Engineer: The target is a bacterial DUF977 family protein, or possibly one domain of it. The site is mostly helical, with adjoining loops, and the binder is an antibody Fv.

Target: MPRPKTHKERTLLIAWIIEMVKKHGHATTKDIAAMFGLHRSTAEKYIRVAVERGNLIRHGRCGIFRDQRAVIDFDMERYTHRGTSE

Starting design: VH: QVQLQQSGPRLVRPSQTLSLTCAISGDSITNDDYFWSWIRQSPSRGLEWLGRTYYLSKWLDDYAVSVKSRITVNPDTSRNQFTLQLNSVTPEDTALYYCARSYGLRPGGGGAFDYWGQGTLVTVSS VL: QSALTQPASVSGSPGQSITISCTGTSSDVGGLDLLSWYQQHPDKAPKVLLYEVSKRASGVSSRFSGSKSGNTASLTISGLQAEDQADYHCSSEPFPHINVFGGGTKLTVL

The predicted pose of the binder on its target:
């Protein structure tokens, strides 16, 4: 298991989560945990802060998104490829 | 146990596309612990990271600003390999090209490049 | 023009300790501890020595150590040996830049 992060490290990681989601448009908790070497529960904690600070959007179980346009694009892609929608 | 084997042409003419392939054995390109990068080395520029591809629920890529307009790194999951395409090459793209694996931000790797291909010297010349 | 600054060359005699610096900014070297060091012998691919500033890769001698202060990381090689003669590279992963290397340092063992 990873060591507890310092306050500085947590701040930097949360900023990186925000930038990752803004750059790629979308990420799941699993993506973020894998990318940053976090336990899933720790990733969820940081994501809650990232969503608030970065004005990101949580879209059900589909993950977190840069903005509403990214959510729409994601839902349209799933619909076009017969993906499930909720 | 992990091995990266490079292949591709060693001579490319100016304005053409440089294409190289890196075949992976001992691991899967879809392993979401790892990033798959291309790095080049020249006497004038040293080591220069070019870009990467990686799988986190979908294929993602990141490219160095210096080559962003000309580069594509493509995964091929069926062959467990990834390719570099660098468009519109000039003699300044002459370099020794490496593929390399790195961990994401996980403990035990911290973004380090732990396995490297053997290198391919590519000359861009008429 | 490397994002990270390393001295072009350093030298030392067998048995001495030498230090190679790698200077960046608060967004790379001074940020998260995503900093690694590579050794490269002539005609060979780089080989990772240290990762996360100070952690040794598998099989790397304890003669190699790393540290960081502010925006400068240091690789120290103690008990210098002839086979340590090589090029040394630092690398950092500032997320907006993704991954950057230093310009490299040629170590000569006299």
């Amino acid at each position: 298991m990873p060591r507890p992060k310092t306050h500085k490290e947590r701040t930097l990681l949360i900023a990186w989560i925000i930038e990752m989601v803004k750059k790629h448009g979308h990420a799941t908790t699993k993506d973020i945990a894998a990318m940053f070497g976090l336990h899933r529960s720790t990733a969820e904690k940081y994501i809650r802060v990232a969503v608030e600070r970065g004005n990101l959007i949580r879209h059900g179980r589909c993950g977190i998104f840069r903005d509403q346009r990214a959510v729409i694009d994601f839902d349209m892609e799933r619909y076009t490829h017969r993906g499930t929608s909720e | 146990q992990v091995q990266l084997q490079q292949s591709g042409p060693r001579l490319v003419r100016p304005s053409q596309t440089l294409s190289l392939t890196c075949a992976i054995s001992g691991d899967s390109i879809t392993n979401d612990d790892y990033f798959w990068s291309w790095i080049r080395q020249s006497p004038s520029r040293g080591l220069e990271w070019l870009g990467r591809t990686y799988y986190l629920s979908k294929w993602l890529d990141d490219y160095a600003v210096s080559v962003k307009s000309r580069i594509t790194v493509n995964p091929d999951t069926s062959r467990n390999q990834f390719t570099l395409q660098l468009n519109s090459v000039t003699p300044e793209d002459t370099a020794l090209y490496y593929c390399a694996r790195s961990y994401g931000l996980r403990p035990g790797g911290g973004g380090a490049f732990d396995y490297w291909g053997q290198g391919t010297l590519v000359t861009v010349s008429s | 023009q490397s994002a990270l600054t390393q001295p072009a060359s350093v030298s030392g005699s067998p048995g001495q300790s030498i230090t190679i610096s790698c200077t960046g900014t608060s967004s790379d070297v001074g940020g998260l501890d995503l900093l690694s060091w590579y050794q490269q012998h002539p005609d060979k691919a780089p080989k990772v020595l240290l990762y996360e500033v100070s952690k040794r890769a598998s099989g790397v001698s304890s003669r190699f150590s790393g540290s960081k202060s502010g925006n400068t990381a240091s690789l120290t090689i103690s008990g210098l040996q002839a086979e340590d003669q090589a090029d040394y590279h630092c690398s950092s992963e500032p997320f907006p830049h993704i991954n950057v290397f230093g310009g490299g340092t040629k170590l000569t063992v006299l």

Analyst: Structures and outcomes alike are predictions from evaluating modelled interfaces, not measurements. Binder residues carry HC (heavy chain) or LC (light chain), and unprefixed residues are the target's. Numbering runs sequentially along each chain.

Engineer: What do HC R52L in CDR-H2 and HC R106Q in CDR-H3 do?

Analyst: The start has no reliable pose, so the arginines' contacts are unknown. The pair is expected to reduce affinity. It removes two positive charges, but the variant's placement is too uncertain to explain the loss.

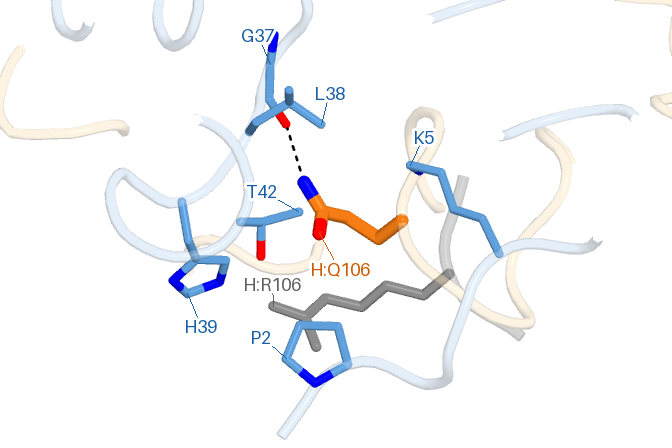
HC R106Q overlaid near K5, G37 and H39, with the old side chain gray, the new one orange and target residues blue. Each close-up shows one of several predicted models, with close polar atoms joined by dashes; the text goes by what most predictions agree on, which may be fewer bonds.

Engineer: And HC L105F, in CDR-H3?

Analyst: The leucine's partners are likewise unknown. Predicted affinity falls with the larger, aromatic phenylalanine, and no dependable pose shows why.

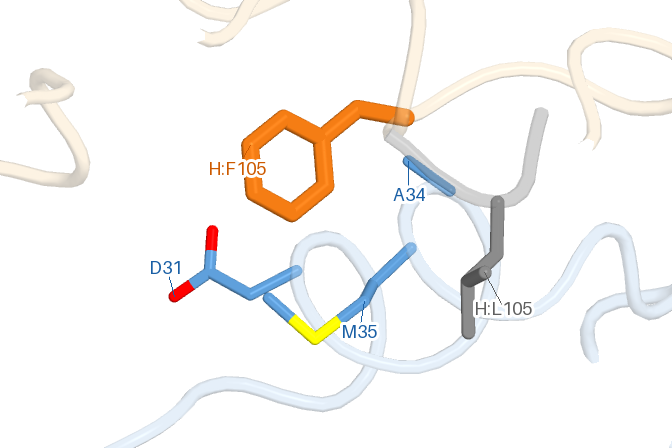
HC L105F overlaid near D31, A34 and M35.

Engineer: What about HC L105Y?

Analyst: Affinity is expected to stay about level with the start. Tyrosine adds only a hydroxyl to phenylalanine, but its role is unclear while docking remains unsettled.

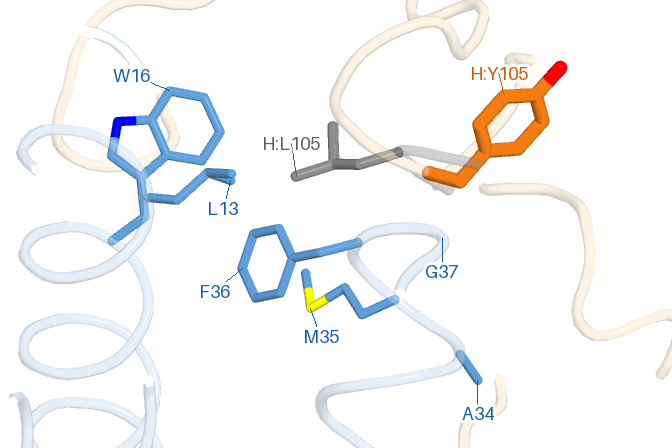
HC L105Y near W16, M35 and F36.

Engineer: And a charge there, HC L105D?

Analyst: That is expected to reduce affinity. The position may disfavor a short, acidic side chain, though no trustworthy contacts support this.

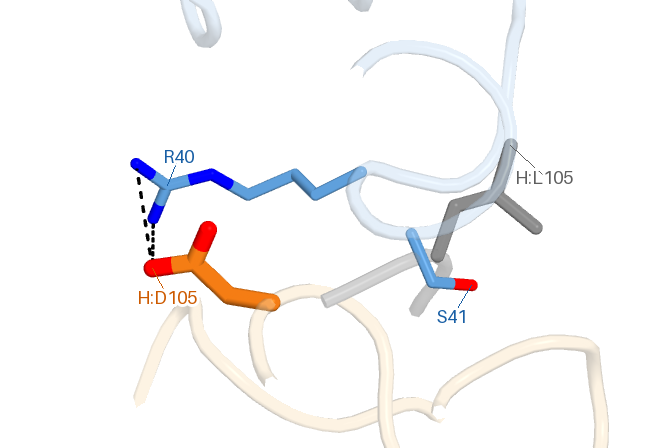
HC L105D overlaid near R40 and S41.

Engineer: How about HC G104T in CDR-H3 with LC F95N in CDR-L3?

Analyst: Neither original residue can be placed against the target. Together the mutations are expected to enhance affinity greatly, and this variant becomes the current lead. In its credible pose, HC T104 rests on M35 and hydrogen-bonds to that residue's backbone, while LC N95 grazes W16 and E19. Threonine may steady the loop, and losing phenylalanine may relieve crowding, but neither mutation can be credited alone.

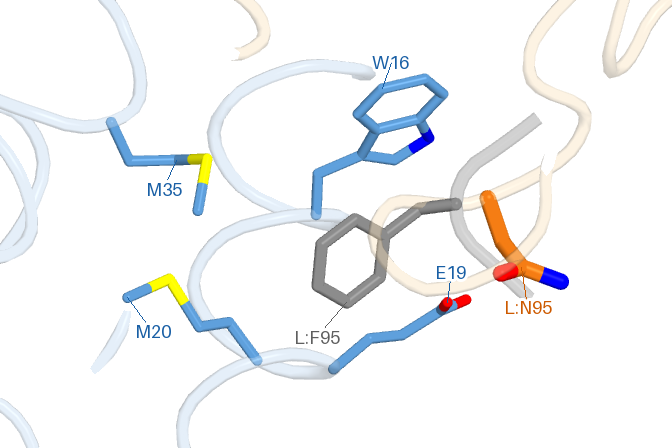
LC F95N near W16, E19, M20 and M35.

Engineer: In CDR-L1, LC L34 lies against W16. What does LC L34K do?

Analyst: It is expected to reduce affinity sharply. Lysine still meets W16, and LC H97 gains a hydrogen bond to the E19 backbone. The likely cost is partly burying a charge where leucine offers a nonpolar surface.

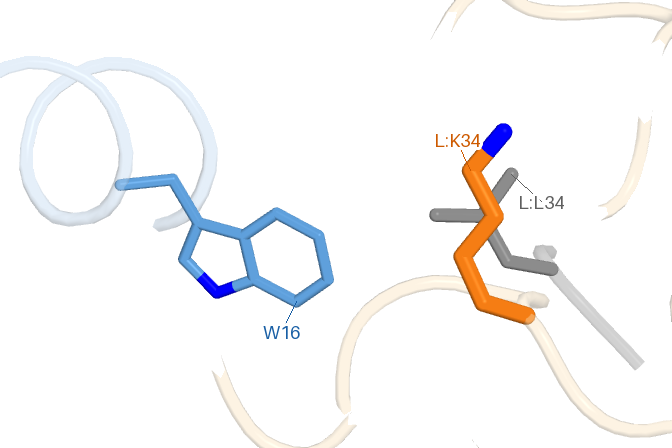
LC L34K beside W16.

Engineer: What about HC P107L, where the CDR-H3 proline skims F36 and G37?

Analyst: Little change in affinity is expected, so the current lead stays. Leucine reaches K5, perhaps too exposed a contact to add much.

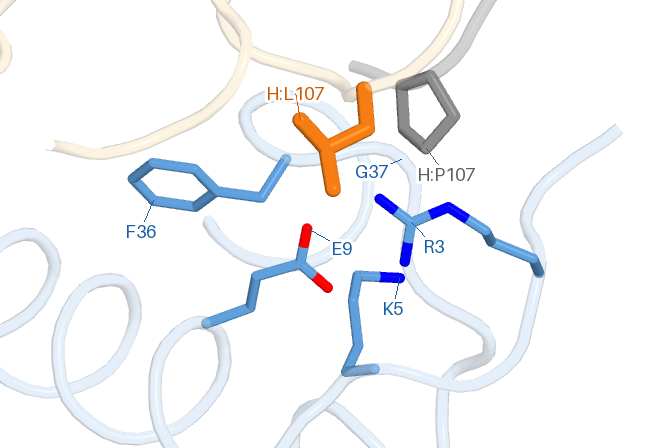
HC P107L near K5, F36 and G37.

Engineer: And HC Y54A with LC P96G?

Analyst: The CDR-H2 tyrosine hydrogen-bonds to H24 and leans on M35, while the CDR-L3 proline sits against W16 and E19. A large drop in affinity is predicted, and the pose becomes unreliable. Both mutations remove contact surface, and glycine may loosen its loop, so either could be responsible.

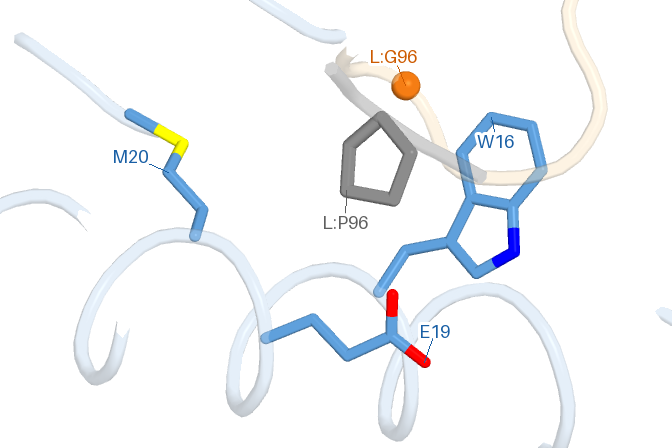
LC P96G overlaid on the earlier pose near W16, E19 and M20.

Engineer: What if that proline grows instead, as LC P96W?

Analyst: This is expected to reduce affinity greatly. Tryptophan keeps W16 and E19 and adds M20, K23, H24, M35 and F36. Although HC R106 picks up G37, HC L105 loses its packing against M35, and LC E93 loses W16. The bulky ring probably displaces its neighbors, so more contact need not mean a better fit.

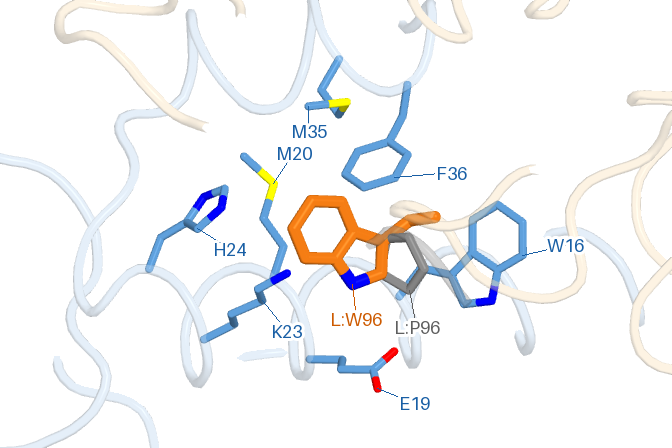
LC P96W among W16, E19, M20 and M35.

Engineer: HC K58, in CDR-H2, only brushes H24. How does HC K58R fare?

Analyst: It is expected to enhance affinity and is carried into the current lead. Arginine hydrogen-bonds to the backbones of H24 and H26, and both bonds to and rests against the H26 side chain. Its broad guanidinium group likely bridges acceptors that lysine's single amine cannot span.

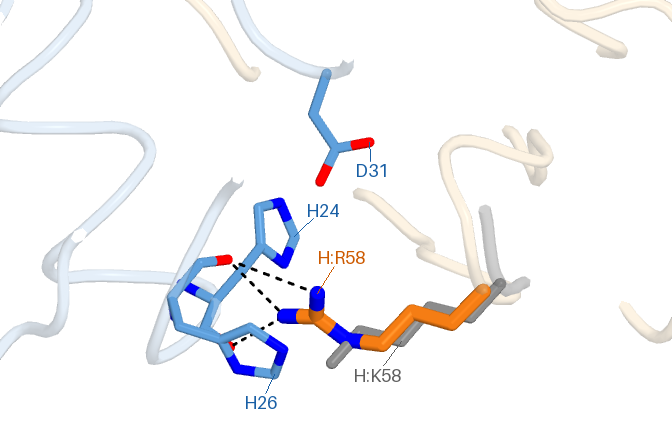
HC K58R near H24, H26 and D31.

Engineer: And LC N95R, at the fringe of W16 and E19?

Analyst: Expected affinity is about unchanged, and the mutation is not kept. Arginine lies against E19 and forms a salt bridge, whose benefit may be cancelled by stripping water from both charges.

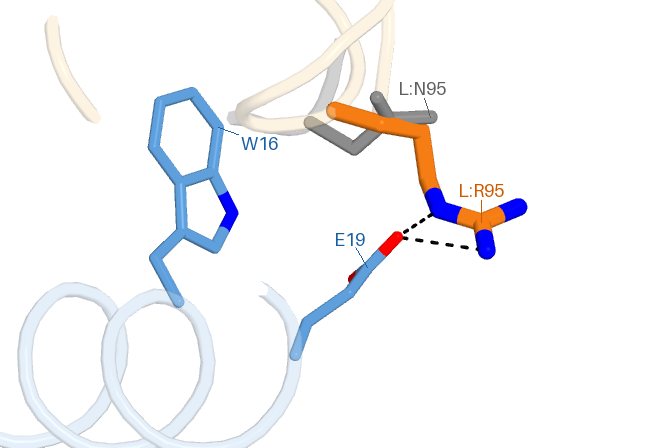
LC N95R near W16 and E19.

Engineer: What about HC L56W with HC R58D?

Analyst: The CDR-H2 leucine covers D31 and M35, and the arginine holds H24 and H26. The pair is expected to reduce affinity steeply. Tryptophan spreads onto M20, H24, A27 and I32, but aspartate hardly reaches H24. New hydrogen bonds appear, including one to the D31 backbone, while those from HC D62 to H24 and from HC T104 and HC R106 to A34 disappear. Losing arginine's bonds and accommodating the ring may both contribute.

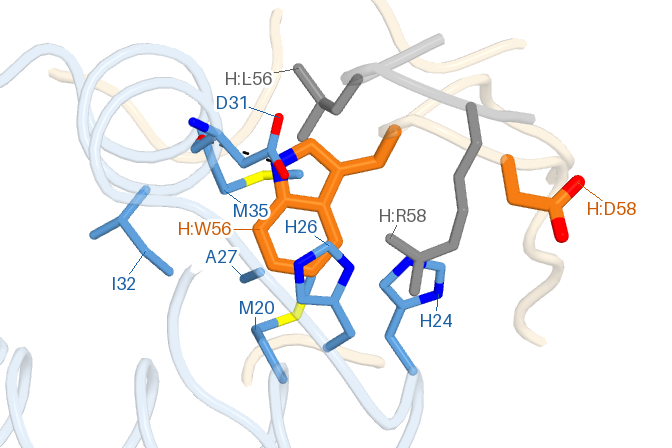
HC L56W and HC R58D near H24, H26, D31 and M35.

Engineer: How do HC L105I and LC N95M do together?

Analyst: The leucine nestles against W16, M35 and F36, with a backbone hydrogen bond to M35, while the asparagine is peripheral. Much lower affinity is predicted. Isoleucine keeps the bond but loses the M35 packing, methionine stays peripheral, and LC P96 loses E19. Branching near the backbone may fit poorly, though methionine's share is unknown.

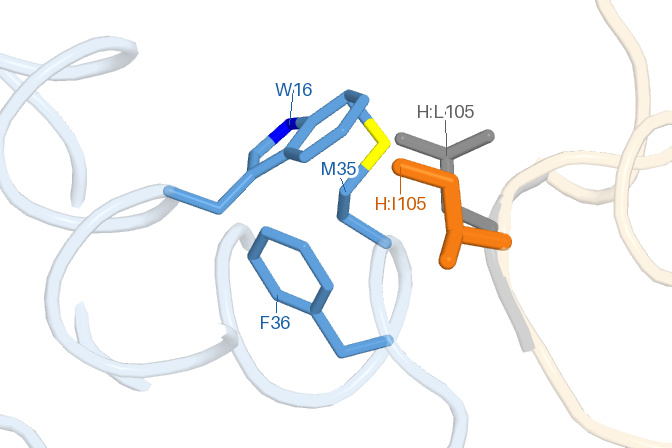
HC L105I near W16, M35 and F36.

Engineer: And HC R58K with HC D61G?

Analyst: The arginine bonds to H24 and H26, whereas the CDR-H2 aspartate just skirts K23 and H24. This variant is expected to reduce affinity. Lysine gives up those bonds, glycine remains marginal, and hydrogen bonds from HC D62 to H24 and HC R106 to A34 vanish. That fits the earlier preference for arginine, leaving glycine's effect unresolved.

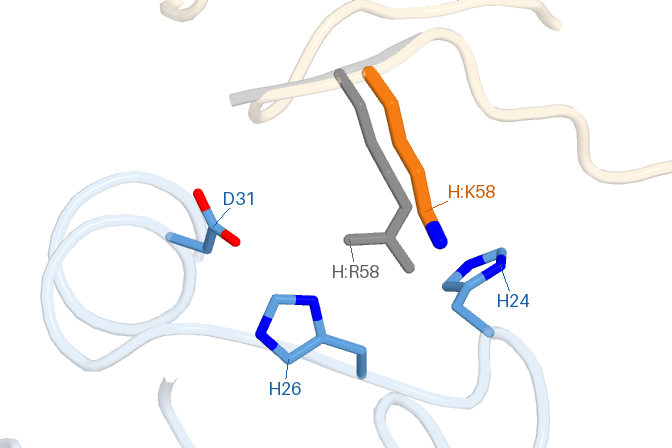
HC R58K near H24, H26 and D31.

Engineer: What happens with HC S57M and HC R58L?

Analyst: The serine hydrogen-bonds to D31, beside the arginine's hold on H24 and H26. Replacing both is expected to reduce affinity substantially, and no convincing pose remains. Nonpolar side chains cannot supply those bonds, which plausibly unmoors CDR-H2.

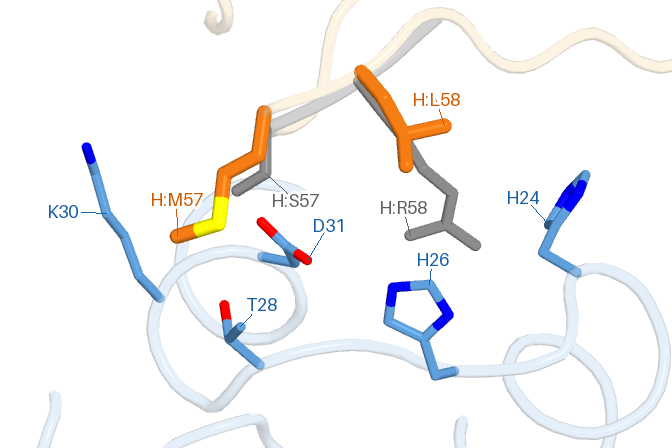
HC S57M and HC R58L overlaid on the earlier pose near H24, H26 and D31.

Engineer: What about HC Y54F with LC H97F?

Analyst: The tyrosine engages H24 and M35, and the CDR-L3 histidine rests on K23. Predicted affinity declines. HC F54 keeps M35 but lacks the hydroxyl for H24, while LC F97 touches E19, M20, K23 and H24. The missing bond may matter, though the LC mutation could also hurt.

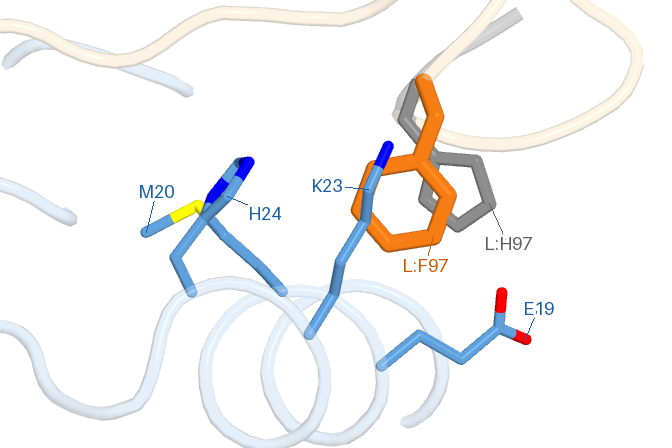
LC H97F near E19, M20, K23 and H24.

Engineer: And HC L105F with LC N95S?

Analyst: The leucine contacts W16, M35 and F36, and the asparagine grazes W16 and E19. Affinity is expected to hold roughly steady, so the current lead stays. Both replacements preserve those contacts, and LC P96 and LC H97 gain M20. Phenylalanine alone fares worse in the starting design, so its tolerance here probably depends on the other mutations present.

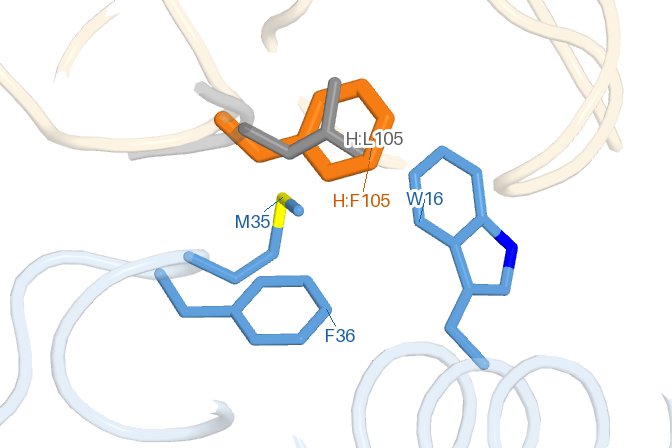
HC L105F near W16, M35 and F36.

Engineer: LC P94, in CDR-L3, scarcely meets W16. What does LC P94A do?

Analyst: No appreciable affinity change is predicted, and proline stays. Alanine's contact is equally faint, suggesting that the ring is dispensable here.

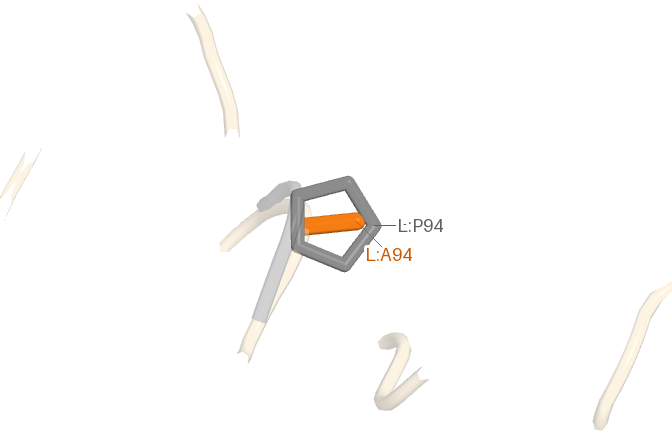
LC P94A, with no target residue close enough to draw.

Engineer: Which design comes out best overall?

Analyst: The one carrying HC G104T, HC K58R and LC F95N, which together are expected to enhance affinity greatly over the start.

Its sequence: VH: QVQLQQSGPRLVRPSQTLSLTCAISGDSITNDDYFWSWIRQSPSRGLEWLGRTYYLSRWLDDYAVSVKSRITVNPDTSRNQFTLQLNSVTPEDTALYYCARSYTLRPGGGGAFDYWGQGTLVTVSS VL: QSALTQPASVSGSPGQSITISCTGTSSDVGGLDLLSWYQQHPDKAPKVLLYEVSKRASGVSSRFSGSKSGNTASLTISGLQAEDQADYHCSSEPNPHINVFGGGTKLTVL

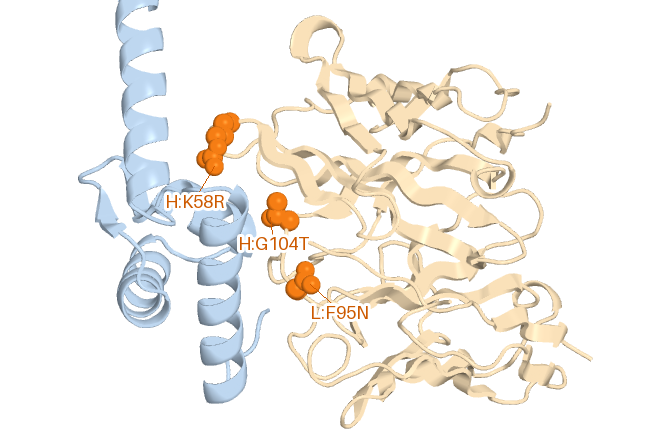
The final complex, with the target pale blue, the binder pale orange and side chains that differ from the start as orange spheres.

Engineer: So what does this target want from a binder?

Analyst: The predictions favor fitted, largely nonpolar cover over W16, M35 and F36. HC L105 spans all three. LC L32, LC L34 and LC P96 meet W16, while HC F35, HC Y54 and HC L56 surround M35.

Around that patch, they favor polar partners: HC R58 for H24 and H26, HC Y54's hydroxyl for H24, HC S57 for D31, and HC T104 and HC R106 for the backbone around A34. Acidic HC D62 and LC D33 pair with K23 and R3, respectively.

They disfavor lysine at LC 34 or HC 58 and tryptophan at LC 96. Paired mutations also caution, less directly, against isoleucine at HC 105 and removing CDR-H2's hydrogen-bonding groups. LC 94, LC 95 and HC 107 tolerate some change, but added contacts at these edges bring no predicted gain.